# Binder edits against a putative pre-16S rRNA nuclease

The target is a putative pre-16S rRNA nuclease from Alphaproteobacteria.

Target sequence: MAIRNLMELKASLPRNGRLMGLDLGEKTIGLAVSDPGLSVASPVGTIRRTKFTQDAQELARAMRDRDVRALVVGLPVNMDGTEGPRCQSVREFSRLLLQRPQLFGFEPEIAFWDERLSTSAVERMMIGWDMTRKRRDEVVDKMAAAYILQGALDRLRQGDAAPGGSDDERDEDGDTDGEDGGGDGGGE

Starting minibinder: SKKEIREEIEENKEDVALSKYLRQNALEELKIYGFDNAELQRPYKFISIQNGVYKRQLKEAQERLQ

Predicted structure:
């Protein structure tokens, strides 16, 4: 099986199937996972990269642990829409995964998601926060994966809402902090 | 182990505090540059969602500790 567009990826999911988002960095792979309803992305960790086979084995374990068979992989397209060496690396990593289904025990499915400035957006939000450099990098990496996956989930909801458009997207998504009473307090 | 759950709670508290702070920063930028600014709306919506995720994770960890 191969690279799919996002709607094809969703169509291939079993009932209550979840998606996993990947942010392929130079030194780490950020991971996020969706809920079964495909509405909220949650960061779940990072893989510290070493060699392809070890990285792929850790990814396969993370997928099996969460009963996930489908990946949304961030594609770091340049702001002008062109693809550079980072995109080539992402595509090569994905190709190598698809050539080795034995690492997973199943055939993984992959869709790419255009993630322009996702890591930069997360880093900008962290200005002024007092963290160690290592902690900040780990948080940025896994938040970037959630940012990528959330963008794809939002697109899928928009596609499901045809012809009514994206009316369902105006809701607060249930898991977001509401501005009123239910917000931060949560009964703490 | 209870030690591991307590450590998870502390990390979740930090994540809740972080995401709350970041949400406020993103909101202030929207106030300055306009709420119709799509490039600023996107991070604001995202961090609001993550704040909710972290709050839920904290609550669940606290319930497991008893």
């Amino acid at each position: 099986m191969a690279i799919r567009n996002l709607m094809e990826l969703k169509a291939s999911l079993p009932r209550n199937g979840r998606l996993m988002g990947l942010d392929l960095g130079e030194k780490t792979i950020g991971l996020a996972v969706s809920d079964p309803g495909l509405s909220v992305a949650s960061p779940v960790g990072t893989i510290r990269r070493t060699k392809f086979t070890q990285d792929a084995q850790e990814l396969a374990r993370a997928m099996r642990d969460r009963d996930v068979r489908a990946l949304v992989v961030g594609l770091p397209v340049n702001m002008d829409g062109t693809e550079g060496p980072r995109c080539q690396s992402v595509r090569e990593f994905s190709r190598l995964l698809l050539q080795r289904p034995q690492l997973f025990g199943f055939e993984p499915e992959i869709a790419f998601w255009d993630e322009r400035l996702s890591t930069s957006a997360v880093e900008r939000m962290m200005i002024g926060w007092d963290m160690t450099r290592k902690r900040r990098d780990e948080v940025v990496d896994k938040m970037a994966a959630a940012y990528i996956l959330q963008g794809a989930l939002d697109r899928l909801r928009q596609g499901d809402a045809a012809p009514g458009g994206s009316d369902d997207e105006r809701d607060e998504d249930g898991d977001t902090d509401g501005e009123d009473g239910g917000g931060d307090g949560g009964g703490e | 182990s209870k030690k591991e759950i307590r450590e998870e709670i502390e990390e979740n508290k930090e994540d809740v505090a972080l995401s709350k702070y970041l949400r406020q920063n993103a909101l202030e930028e929207l106030k300055i540059y306009g709420f119709d600014n799509a490039e600023l709306q996107r991070p604001y919506k995202f961090i609001s969602i993550q704040n909710g995720v972290y709050k839920r994770q904290l609550k669940e960890a606290q319930e497991r500790l008893q």

All structures and binding effects described here come from computation rather than experiment.

## 1. L18K

Binder L18, in helix 1, rests against target M126 and W129. What happens if it becomes lysine?

L18K is predicted to impair binding. The candidate cannot be placed reliably on the target, so its contacts are unknown, but a charge probably suits these nonpolar neighbors poorly.

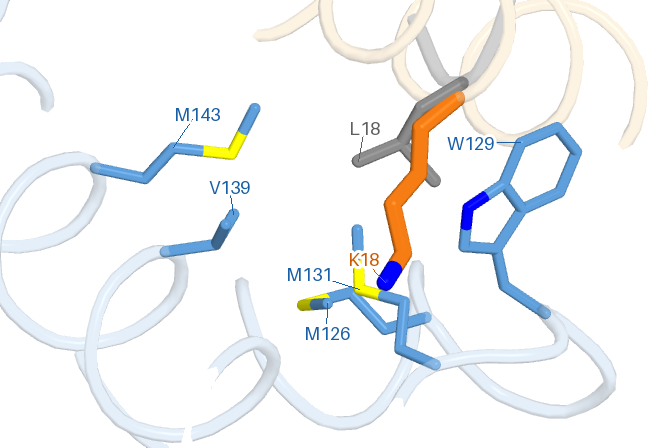
L18K overlaid on the parent's pose, with the old side chain gray, the new one orange, and target M126, W129, M131, V139 and M143 blue. Throughout, dashed lines are the polar contacts of just the one model drawn; the discussion ignores those that don't recur across predictions.

## 2. I47F

In helix 2, binder I47 touches target M125. How does phenylalanine compare?

Predicted affinity rises, and I47F enters the parent sequence. The ring reaches target V122, M125 and M143, suggesting that it fills this hydrophobic patch better. The binder also shifts: its Y21 gains hydrogen bonds to the target backbone, while its D15 loses a salt bridge to target R135.

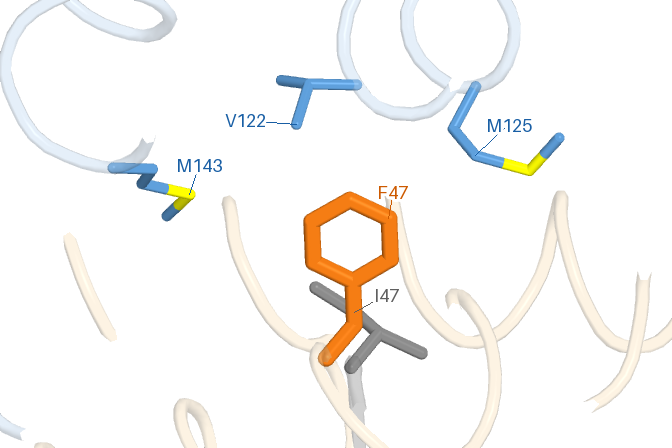
I47F beside target V122, M125 and M143.

## 3. E39P and F47G

Binder E39 grazes target L117, while binder F47 lies against target V122, M125 and M143. What do E39P and F47G do together?

They are predicted to destabilize the complex, and neither is kept. The pose changes, and neither new residue holds a steady target contact. Losing the ring is a plausible cause, but proline and glycine can both unsettle a helix, so the blame cannot be assigned.

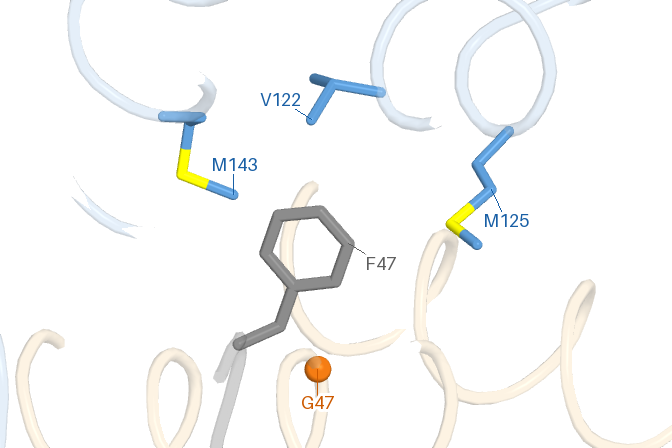
F47G with target V122, M125 and M143.

## 4. D15M

In helix 1, binder D15 now leans on target K142 and forms a salt bridge with it. How does methionine fare here?

The candidate is predicted to bind more tightly and becomes the parent sequence. M15 settles against target V139 and M143, and in the shifted pose binder E11 pairs with target R135. These gains may outweigh the loss of the old salt bridge and some of binder Y21's hydrogen bonds.

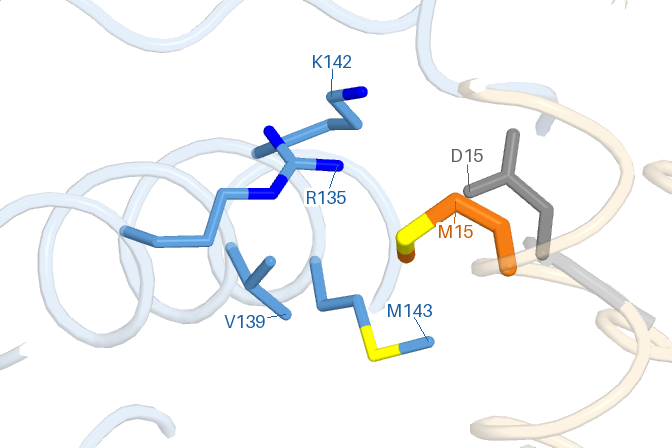
D15M among target R135, V139, K142 and M143.

## 5. K45R

Binder K45, in helix 2, has no lasting contact with the target. Does exchanging it for arginine matter?

K45R is predicted to be helpful and is carried forward. R45 meets target D154 in a salt bridge, although it also approaches the positive target R157. Arginine's reach and broad charged tip probably allow an attraction that outweighs this repulsion.

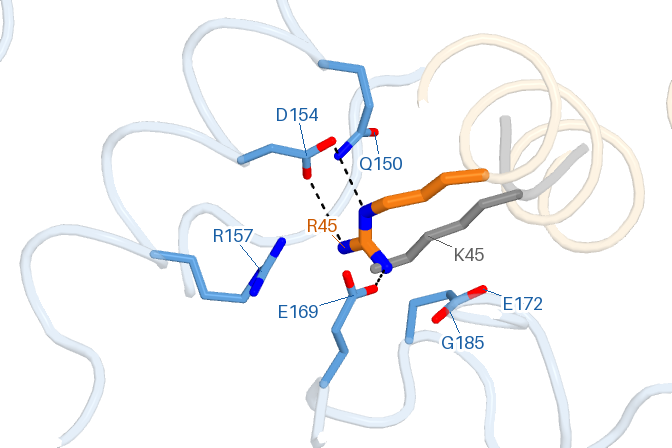
K45R with target residues including Q150, D154 and R157.

## 6. L18F

Binder L18 now sits against target W129 and V139. What follows if it becomes phenylalanine?

Predicted affinity falls, so leucine stays. F18 keeps those partners and adds target M126, M131 and M143, so the contacts alone do not explain the result. Taken with L18K, it suggests a preference for a nonpolar side chain of leucine's size and shape.

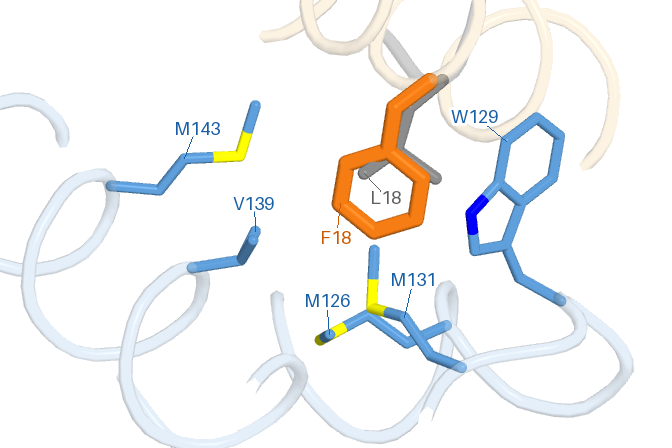
L18F amid target M126, W129, M131, V139 and M143.

## 7. A26T and F46Y

Binder A26, in helix 1, touches target M125, and binder F46, in helix 2, nestles among target M143, A146, Y147 and Q150. What is the effect of A26T with F46Y?

This candidate is predicted to bind far more weakly and is set aside. Both residues keep their partners, and Y46 adds a hydrogen bond to the backbone of target M143. The contacts offer no clear cause, though either edit might crowd a snug site or bury a hydroxyl at a cost.

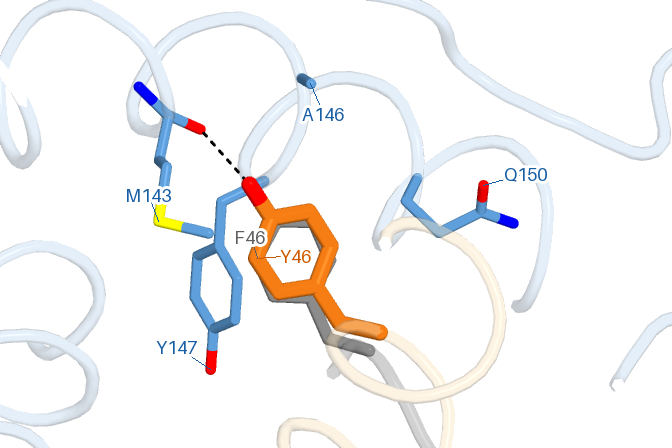
F46Y next to target M143, A146, Y147 and Q150.

## 8. N51V

Binder N51, in helix 2, lacks a steady partner on the target. What does valine change?

Predicted affinity stays about level, and the parent sequence is retained. V51 also finds no partner, which probably explains the indifference, although binder F46 loses touch with target M143.

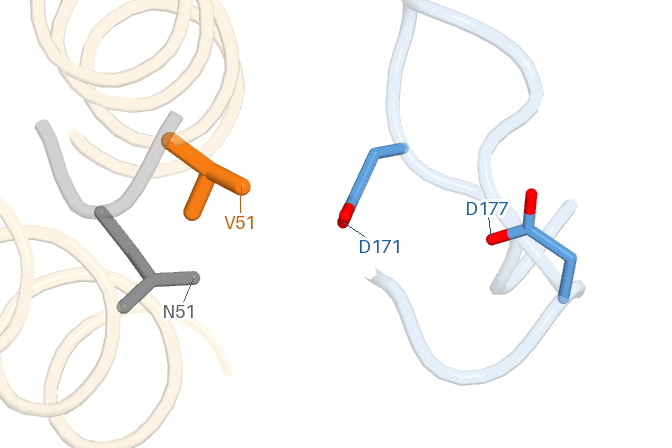
N51V shown with target D171 and D177.

## 9. P43L and N51R

In helix 2, binder P43 brushes target M125 and Y147, while binder N51 remains unengaged. How do P43L and N51R perform together?

The pair is predicted to stabilize the complex, and both join the parent sequence. R51 forms salt bridges with D175 and D177 in an acidic target loop, and L43 lightly touches target L117, A121, M125 and Y147. Charge pairing, a more regular helix without proline, or both could be responsible, since neither edit is tested alone.

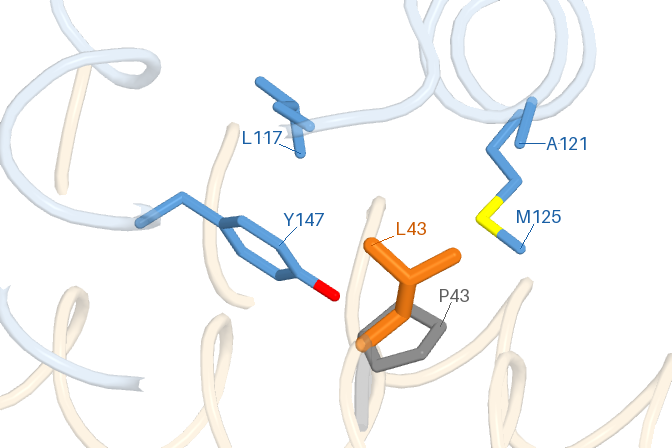
P43L near target L117, A121, M125 and Y147.

## 10. Y21F

In helix 1, binder Y21 contacts target M126 and W129 and hydrogen-bonds to the backbone of target I127. What if Y21F removes its hydroxyl?

The edit is predicted to be harmful and is dropped. F21 lies against target G128 and W129 in an altered pose, without the hydrogen bond. The hydroxyl probably helps position helix 1 on this target loop.

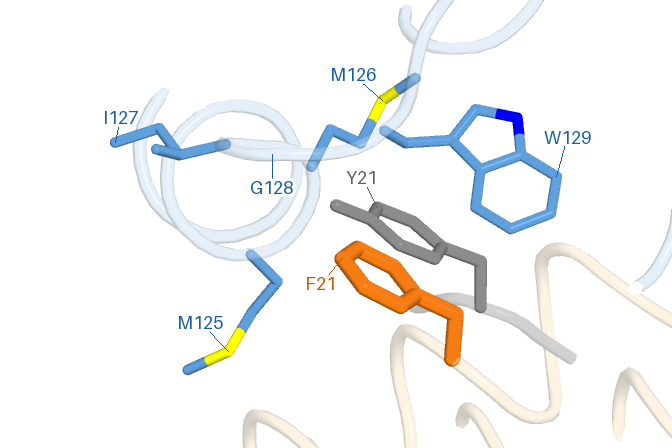
Y21F alongside target M125, M126, I127, G128 and W129.

## 11. K55M

Binder K55, in helix 2, only skims target D173 and D177. How does methionine do in its place?

K55M is predicted to impair binding, so lysine remains. M55 just reaches target T176, and the binder moves, separating its N25 from target M125. Lysine may attract the acidic loop even without a steady salt bridge.

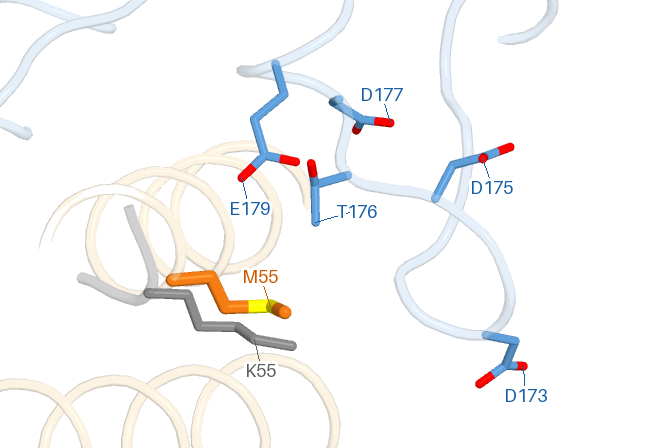
K55M with target D173, D175, T176, D177 and E179.

## 12. E14W

Binder E14, in helix 1, forms a salt bridge with target R135. What comes of substituting tryptophan?

Predicted affinity falls, and E14 is kept. W14 spreads over target W129, M131, R135 and V139, but the salt bridge is gone, as is the packing of binder N25 on target M125. The added surface apparently does not repay these losses.

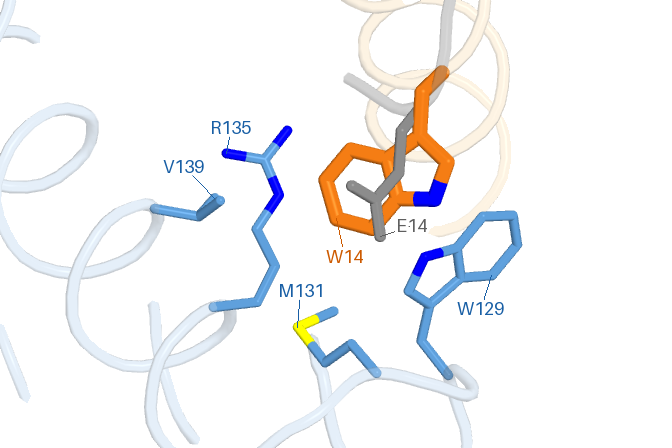
E14W beside target W129, M131, R135 and V139.

## 13. A17F and R23N

In helix 1, binder A17 touches target W129, and binder R23 makes a salt bridge with target D177. How does the complex respond to A17F with R23N?

The edits are predicted to destabilize it greatly, and the parent sequence stands. Neither new residue keeps a steady contact, and the binder repositions, losing its N25 contacts with target M125. The ring may not fit beside target W129, or the lost charge pair may matter; this candidate cannot separate the two.

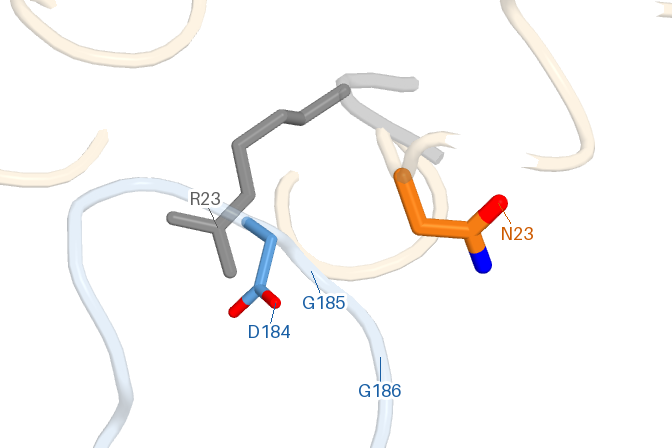
R23N, with the parent binder overlaid on the new pose and target D184, G185 and G186 drawn.

## 14. F46W

Binder F46 is surrounded by target M143, A146, Y147 and Q150. What does tryptophan do here?

Predicted affinity falls sharply, so F46 stays. W46 retains these neighbors and adds target L117, while binder K20 and Y54 lose their respective contacts with target D177 and K142. The site may have little room beyond phenylalanine, which would also fit the candidate containing F46Y.

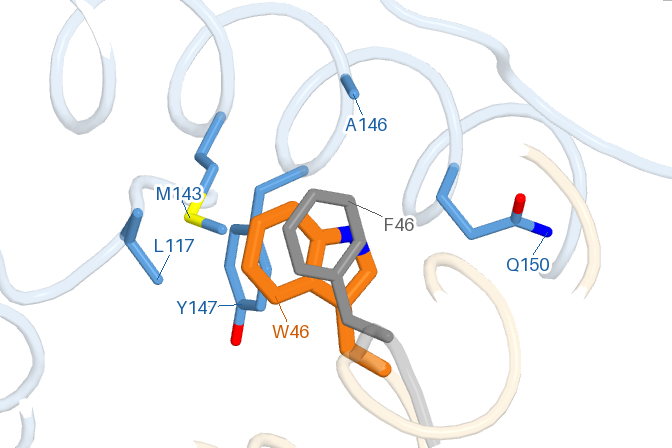
F46W among target L117, M143, A146, Y147 and Q150.

## 15. N25W

Binder N25, in helix 1, rests on target M125 and hydrogen-bonds to its backbone. How does tryptophan compare?

The candidate is predicted to bind more weakly and is not adopted. W25 touches target R124 and M125 but lacks the hydrogen bond. Its bulk probably displaces the helix, since binder L22 parts from target M126 and binder A26 from target M125.

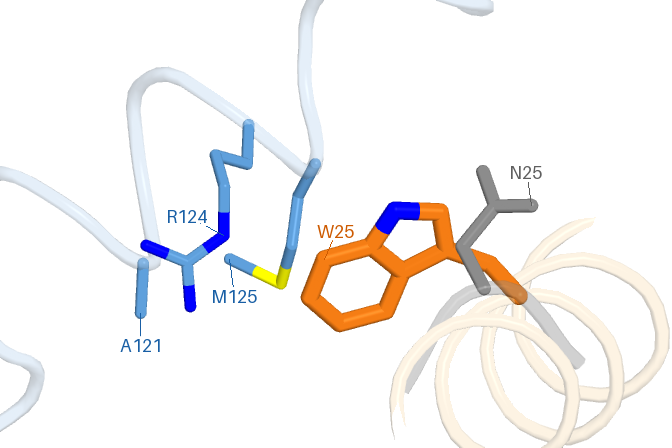
N25W next to target A121, R124 and M125.

## What the target wants from a binder

The best design in this series carries D15M, P43L, K45R, I47F and N51R. It is predicted to bind far more tightly than the start, and its interface is modelled with confidence.

Final sequence: SKKEIREEIEENKEMVALSKYLRQNALEELKIYGFDNAELQRLYRFFSIQRGVYKRQLKEAQERLQ

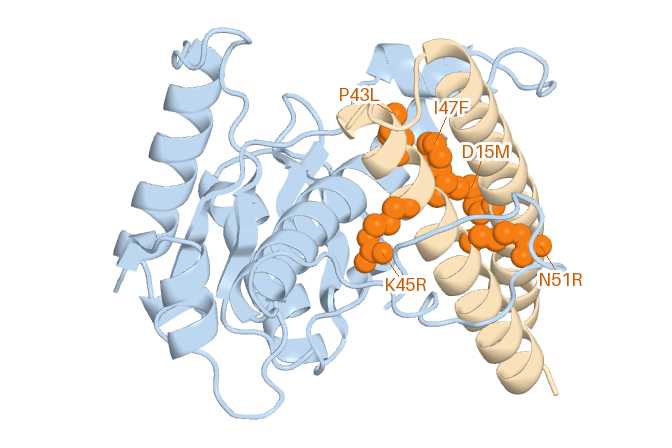
The final complex, with the target pale blue, the binder pale orange and side chains that differ from the start as orange spheres.

The predictions favor a closely fitted hydrophobic center. On binder helix 2, this means phenylalanine at 46, against target M143, A146, Y147 and Q150, and at 47, against target M125 and M143. On helix 1, it means methionine at 15 and leucine at 18, both against target V139, with binder A17, L22 and A26 adding nonpolar contacts. Binder positions 21 and 25 appear to need side chains that hydrogen-bond to the target backbone, as tyrosine and asparagine do.

Around this center, the predictions favor complementary charges: binder E11 and E14 facing target R135, binder R45 facing target D154, and binder K20, R23, R51 and K55 toward the acidic loop around target D177. Of these, only positions 14, 45 and 55 have single-edit support for the residue shown.

The predictions argue against lysine at binder position 18, larger aromatics at 18, 25 or 46, and removing the hydroxyl at 21 or the charge at 14 or 55. A side chain that touches more of the target does not necessarily raise predicted affinity.